Client: Which surface of the target does this minibinder cover?

Consultant: It covers an exposed strand and the neighbouring helix of a Bet v I/Major latex protein domain-containing protein from fabids. The binder's second strand pairs with that strand, and its second helix lies alongside. Every structure and outcome here is computed by a predictive model rather than measured.

Client: The target sequence is: MALAGKLEINFELKCSADKFFEILSCQAHQIPNASSGEIHAIEVHEGDWVATGSVKLWTYTIDGKPEVFKEKVEVDEVNKSVSLIAVGGHVLEQYKSYKITLKTVSMAEGGVVKILLDYEKLKPDDPPPNKYLDFVINVVKDIDEHLVKA

The starting binder is: MSESEEEEEREERAREIQRELVEYARRYLRNHGGGDDDDDADAYRLTISVREDDDDRLYVTISLSPSNKKARDRDLYVALLKAAARAAQELL

Round one makes L58F and L64I in the binder's second strand. L58 shares a backbone hydrogen bond with target K6, while L64 only grazes target N10 and E12. What happens?

Consultant: The ranking hardly moves, so the start remains the running best. Both positions keep their contacts, probably because backbone pairing and glancing contact depend little on the side chain.

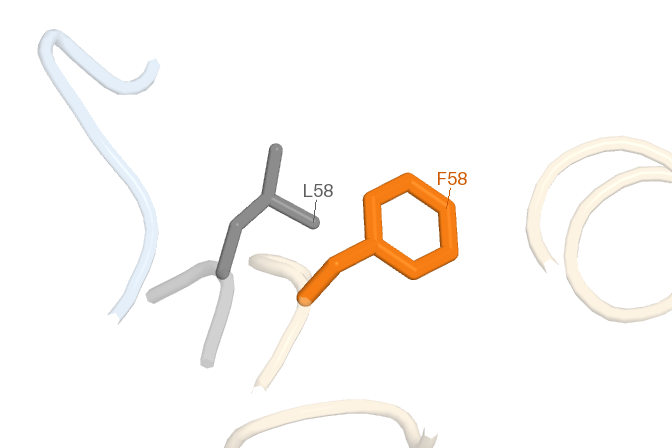
L58F is shown with the old side chain gray and the new one orange; target residues, blue in close-ups, are too distant to appear here. Dashes in these pictures mark polar contacts in a single prediction; the description keeps to bonds found in a majority of the models.

Client: Round two combines Y59V, L81Y and A84M. On the strand, Y59 touches target K6, E8 and L116. On the helix, L81 meets target I9 and F11, and A84 has no stable contact.

Consultant: This ranks higher and becomes the running best. Y81 keeps the leucine's partners and hydrogen-bonds to the backbone of target N10, while V59 retains only target K6 and M84 stays uninvolved. Tyrosine's ring and hydroxyl plausibly suit a hydrophobic patch beside exposed backbone, but no mutation is isolated.

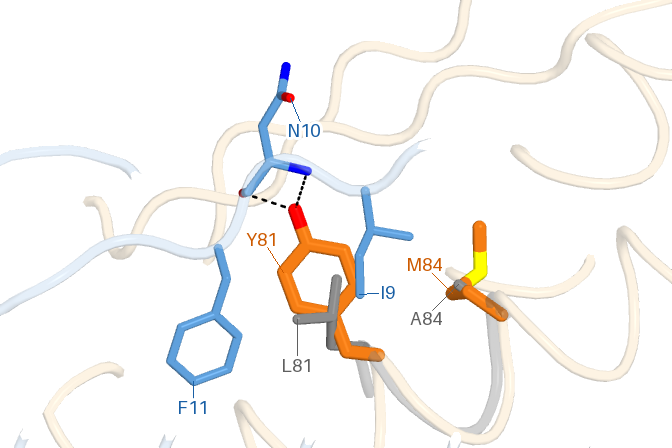
L81Y and A84M are shown with target I9, N10 and F11.

Client: What about Q89L? This helix glutamine rests against target L7 and P128.

Consultant: It is predicted to boost binding and is carried forward. L89 keeps those partners and adds target Y119, P129, N130 and L133. This largely nonpolar pocket seems to suit leucine better than a polar amide.

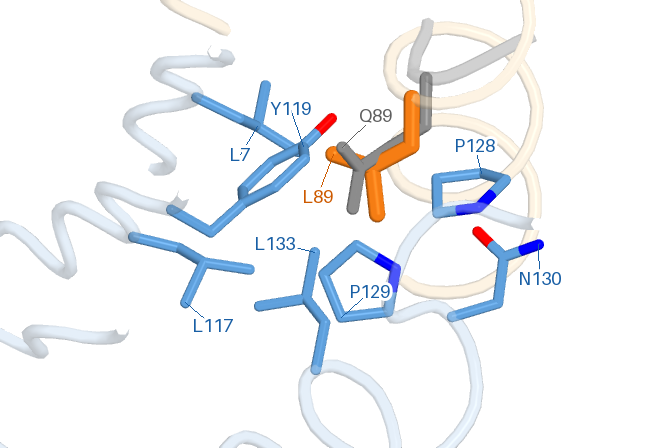
Q89L is shown among target L7, Y119, P128 and L133.

Client: Next is Y77W. The helix tyrosine lies against target F11 and hydrogen-bonds to the backbone of target E12.

Consultant: The modelled interface deteriorates, so Y77 stays. W77 makes no lasting contact with the target. Tryptophan lacks the hydroxyl, and its larger ring probably cannot settle in the same place.

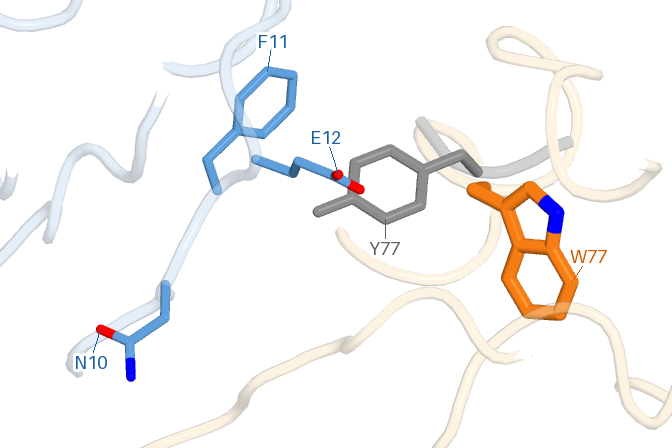
Y77W is shown beside target N10, F11 and E12.

Client: Round five pairs R74K with E90Q on the helix. R74 touches target F11 and K14, bonds to the E12 backbone and forms a salt bridge with D144. Binder E90 touches target P128 and hydrogen-bonds to N130.

Consultant: The pair is predicted to be tolerated, leaving the running best unchanged. K74 keeps the salt bridge and meets target K141, while Q90 only brushes its former partners. The lost contacts appear dispensable.

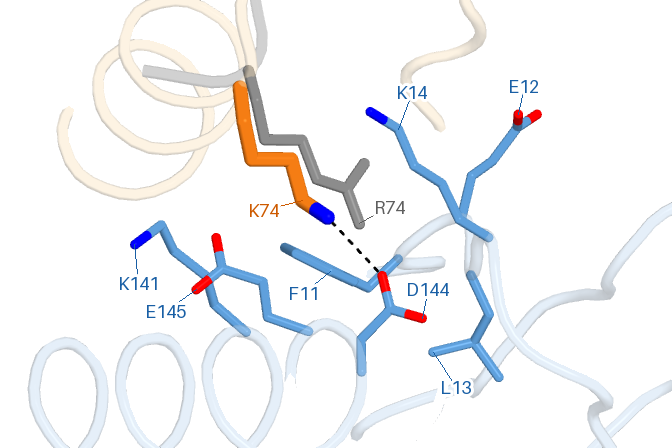
R74K is shown with target F11, K14, K141 and D144.

Client: Round six makes D53E, R74Y and A85N. D53, on the first strand, forms a salt bridge with target K6, R74 has the contacts just described, and helix residue A85 touches target L133.

Consultant: It ranks far lower and is discarded. E53 keeps its bridge, and Y74 touches target F11, K14, K141 and E145 and hydrogen-bonds to D144. N85 sits against target L7, I9 and L133. Burying an amide among those hydrophobic residues may be costly, though the bulky Y74 could also contribute.

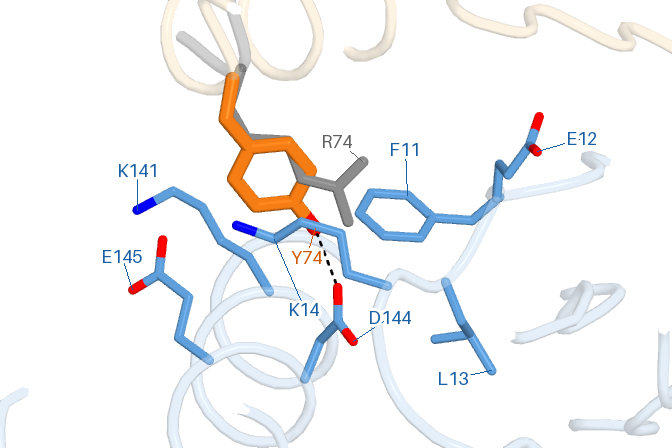
R74Y is shown with target F11, K14, K141, D144 and E145.

Client: How do S63N, Y81V and A88I fare? Strand residue S63 hydrogen-bonds to target N10, Y81 covers target I9, N10 and F11, and helix residue A88 touches target L7.

Consultant: The variant is predicted to bind much worse and is dropped. N63 touches target N10 without the hydrogen bond, I88 still meets target L7, and V81 scarcely reaches the target. Losing the tyrosine is a likely cause, although the other mutations may share the blame.

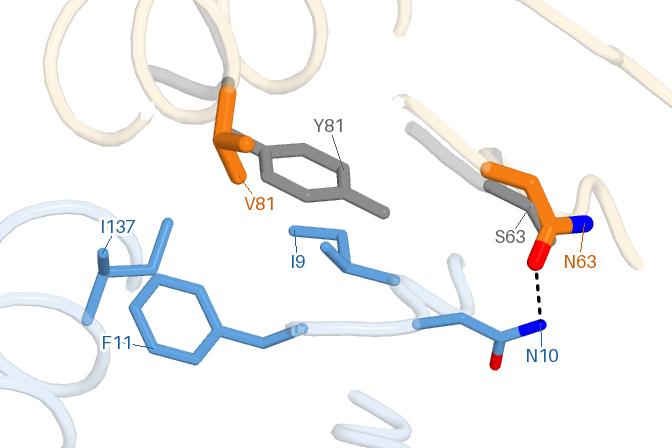
Y81V and S63N are shown with target I9, N10, F11 and I137.

Client: Round eight makes R74V and A85G. R74 still reaches target F11, E12, K14 and D144, and A85 rests on target L133.

Consultant: The modelled interface improves, giving a new running best. V74 touches target K141, G85 skims target L7 and L133, and binder loop residue R72 takes up the contacts with target E12 and K14. Smaller residues may make room for R72 or let the helix settle, but their effects cannot be separated.

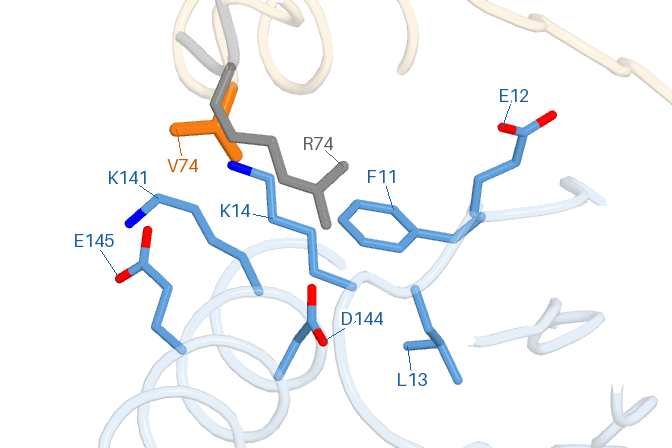
R74V is shown with target E12, K14, K141 and D144.

Client: Now S65H, K82M and L92R. Strand residue S65 hydrogen-bonds to target E12. Helix residue K82 touches target D134 and I137 and bonds to N138. The binder's terminal L92 pairs with the backbone of target A2.

Consultant: These are predicted to be severely damaging, and none is kept. The model cannot place the binder reliably, so there are no new contacts to interpret. Disrupted hydrogen bonds are one possible cause.

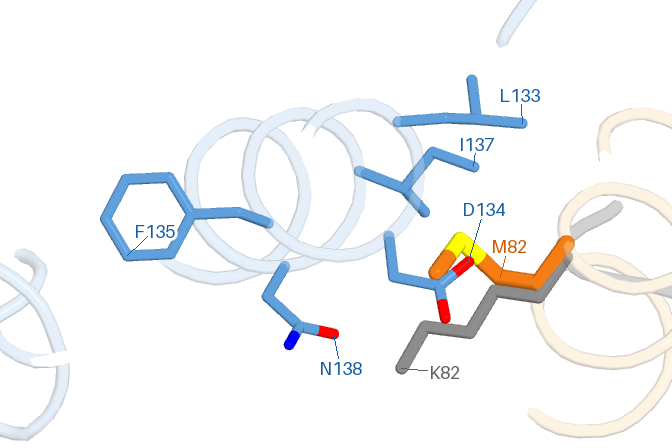
K82M, laid onto the earlier design's pose, is shown with target D134, I137 and N138.

Client: And V60A? This strand valine pairs with the backbone of target K6 and E8, and it touches target L7.

Consultant: Predicted binding is about the same, and V60 stays. Alanine loses the contact with target L7 but preserves the backbone bonds, which suggests the pairing matters more here.

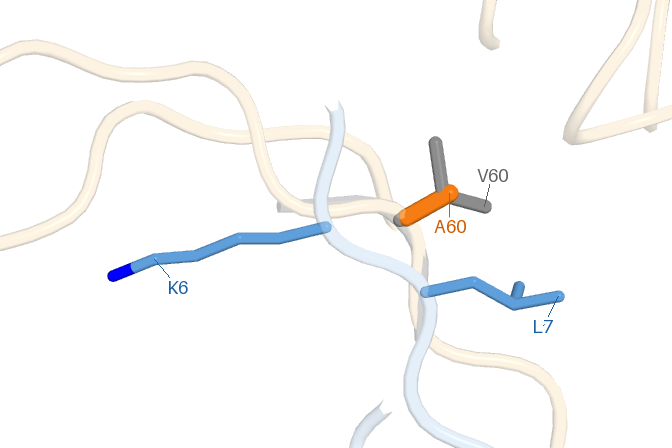
V60A is shown beside target K6 and L7.

Client: Round eleven is L89E. The leucine sits among target L7, Y119, P128, P129 and L133.

Consultant: That is predicted to diminish binding, so leucine remains. E89 loses target Y119 and L133, and a new salt bridge from binder K69 to target E12 does not compensate. A charge is probably unwelcome in this nonpolar pocket.

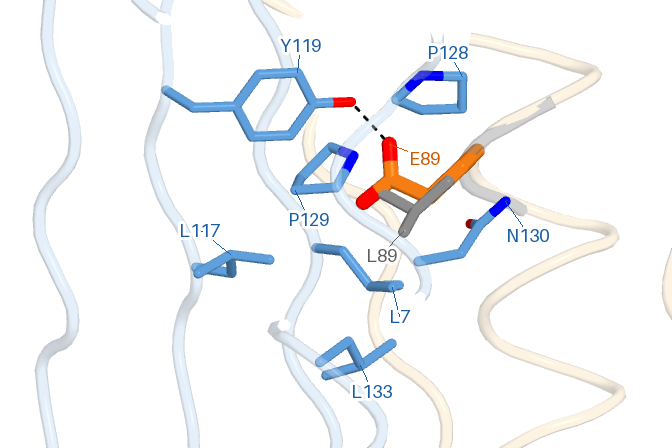
L89E is shown among target L7, Y119, P128 and L133.

Client: What of L58T with R72E? L58 now only grazes target K6. R72 bonds to the backbone of target E12, lies against K14 despite their like charges, and forms a salt bridge with D144.

Consultant: The pair ranks lower and is set aside. T58 remains marginal, while E72 retains only a faint contact with target K14. The charge reversal is the likelier cause, since glutamate cannot replace the bridge to target D144, but it is not isolated.

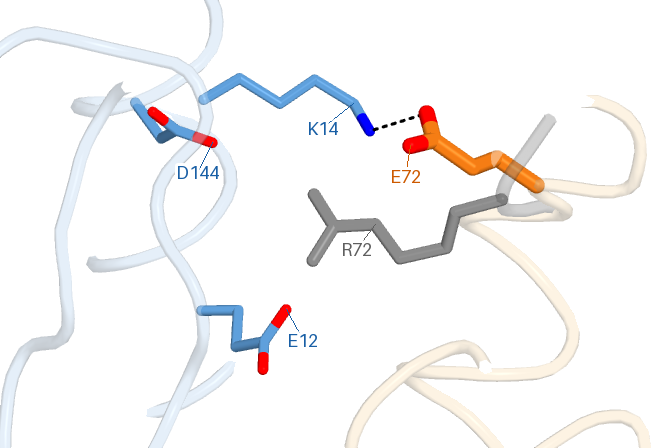
R72E is shown with target E12, K14 and D144.

Client: Round thirteen is E7M, in the binder's first helix, where the glutamate has no regular target contact.

Consultant: It ranks about level and is not adopted. Methionine finds no partner either, presumably because the position lies away from the interface.

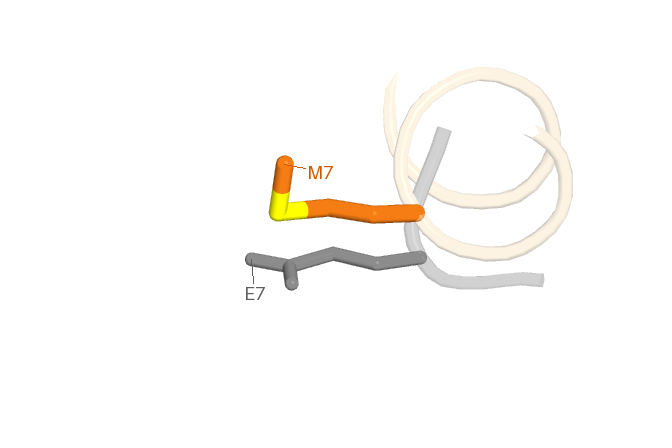
E7M is shown with no target residue near enough to draw.

Client: And D56G, early in the second strand? The aspartate makes no persistent contact with the target.

Consultant: The modelled interface is essentially unchanged, and the running best stands. Glycine also makes no stable contact, and its extra flexibility seems to cost little.

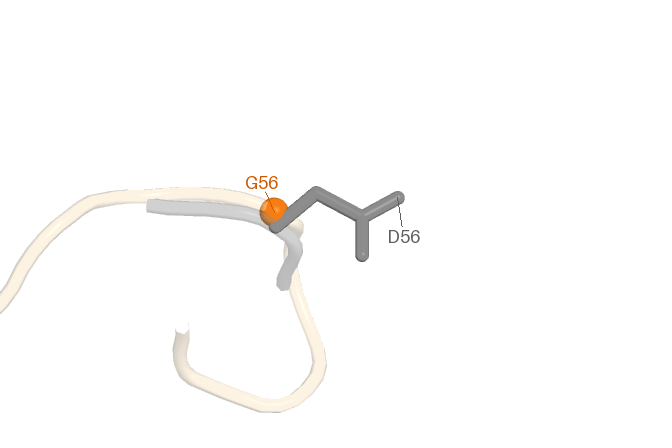
D56G is shown without any nearby target residue.

Client: Round fifteen combines R57V and L89Y. Strand residue R57 touches target A4 and K6, bonds to the G5 backbone and forms a salt bridge with D118. Binder L89 occupies the pocket between target L7 and L133.

Consultant: This variant is predicted to bind worse and is not kept. V57 touches target L3 and G5 but loses the polar bonds. Y89 keeps most of the pocket but, like E89, misses target L133. Either loss could explain the decline.

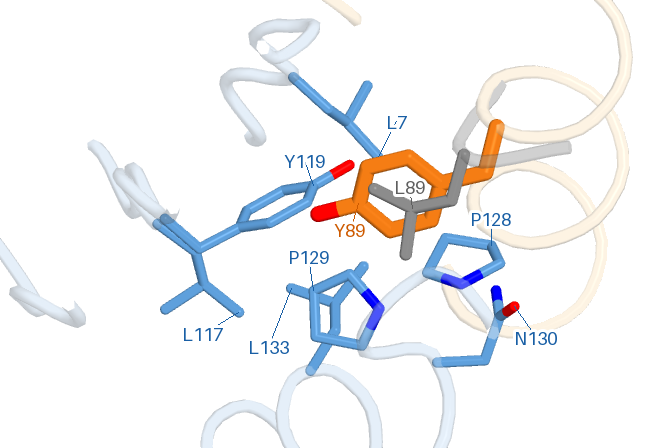
L89Y is shown among target L7, Y119, P128, P129 and L133.

Client: What does R86K do? This helix arginine lies against target N130 and forms a salt bridge with target D134.

Consultant: It is predicted to be tolerated, though R86 stays. K86 keeps the contact with target N130 and loses the bridge, so that bridge apparently contributes little.

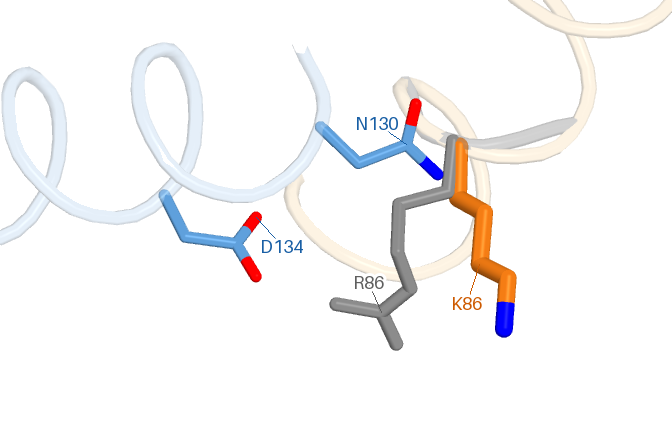
R86K is shown with target N130 and D134.

Client: Round seventeen makes R57K, S65P and A88M. R57 engages target A4, G5, K6 and D118, S65 bonds to target E12, and A88 lightly brushes target L7.

Consultant: It ranks much lower and is rejected. No dependable arrangement of the complex emerges, so contacts cannot identify the cause. Proline lacks a backbone hydrogen-bond donor and may distort the strand, while methionine may crowd target L7.

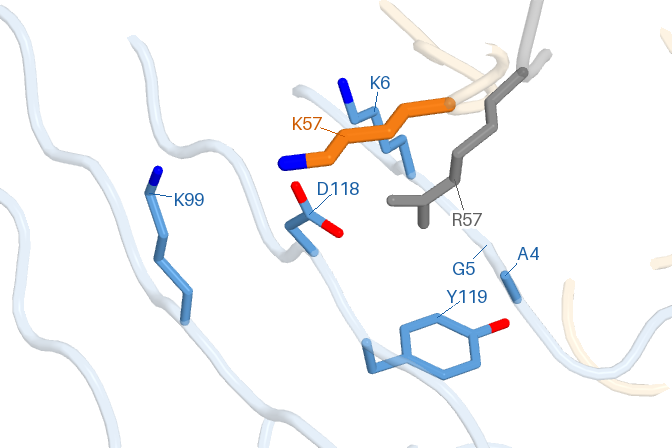
R57K, laid onto the earlier design's pose, is shown with target A4, G5, K6 and D118.

Client: How about D53G? The aspartate touches target K6 and forms a salt bridge with it.

Consultant: The ranking barely shifts, and D53 is retained. G53 loses the contact, but binder D55 bridges to target K6 instead, which may compensate.

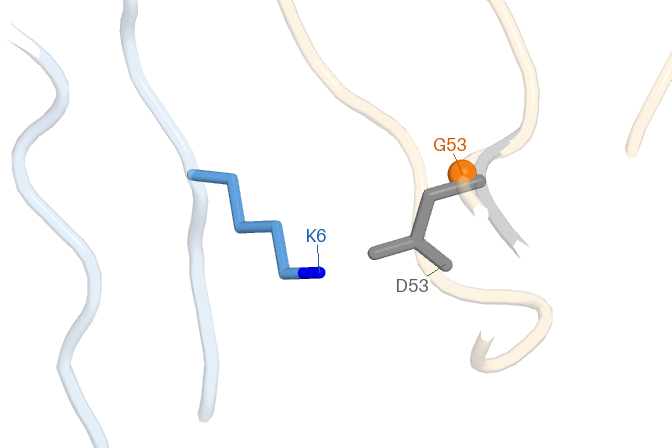
D53G is shown beside target K6.

Client: Which design is best overall?

Consultant: The running best from round eight, carrying Y59V, R74V, L81Y, A84M, A85G and Q89L. It ranks far higher than the start, and its interface is predicted with confidence.

Its sequence is: MSESEEEEEREERAREIQRELVEYARRYLRNHGGGDDDDDADAYRLTISVREDDDDRLVVTISLSPSNKKARDVDLYVALYKAMGRAALELL

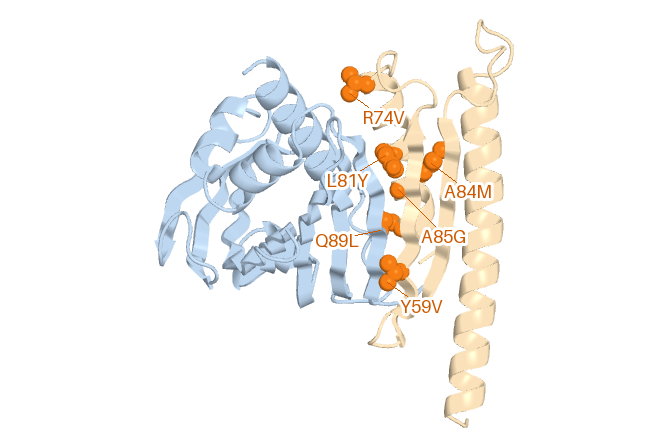
The whole final complex is shown with the target pale blue, the binder pale orange and side chains that differ from the start as orange spheres.

Client: So what does this target want from a binder?

Consultant: The predictions favor a strand that pairs through binder positions 60 and 62 with the backbone of target K6, E8 and N10, beside a helix covering the hydrophobic surface. The clearest side-chain preferences are leucine at 89, in the pocket around target L7, Y119 and L133, and tyrosine over tryptophan at 77. Tyrosine also appears favored at 81, where it likewise touches target F11 and bonds to the target backbone.

That preference rests on combined mutations, as does the case for small residues at binder 74, 85 and 88, serine at 65, and arginines at 57 and 72 facing target D118 and D144. The salt bridges from binder 53 and 86 look expendable. The predictions argue against glutamate at 89 and, less certainly, against tyrosine there, valine at 81, asparagine at 85, a negative charge at 72 and proline in the pairing strand.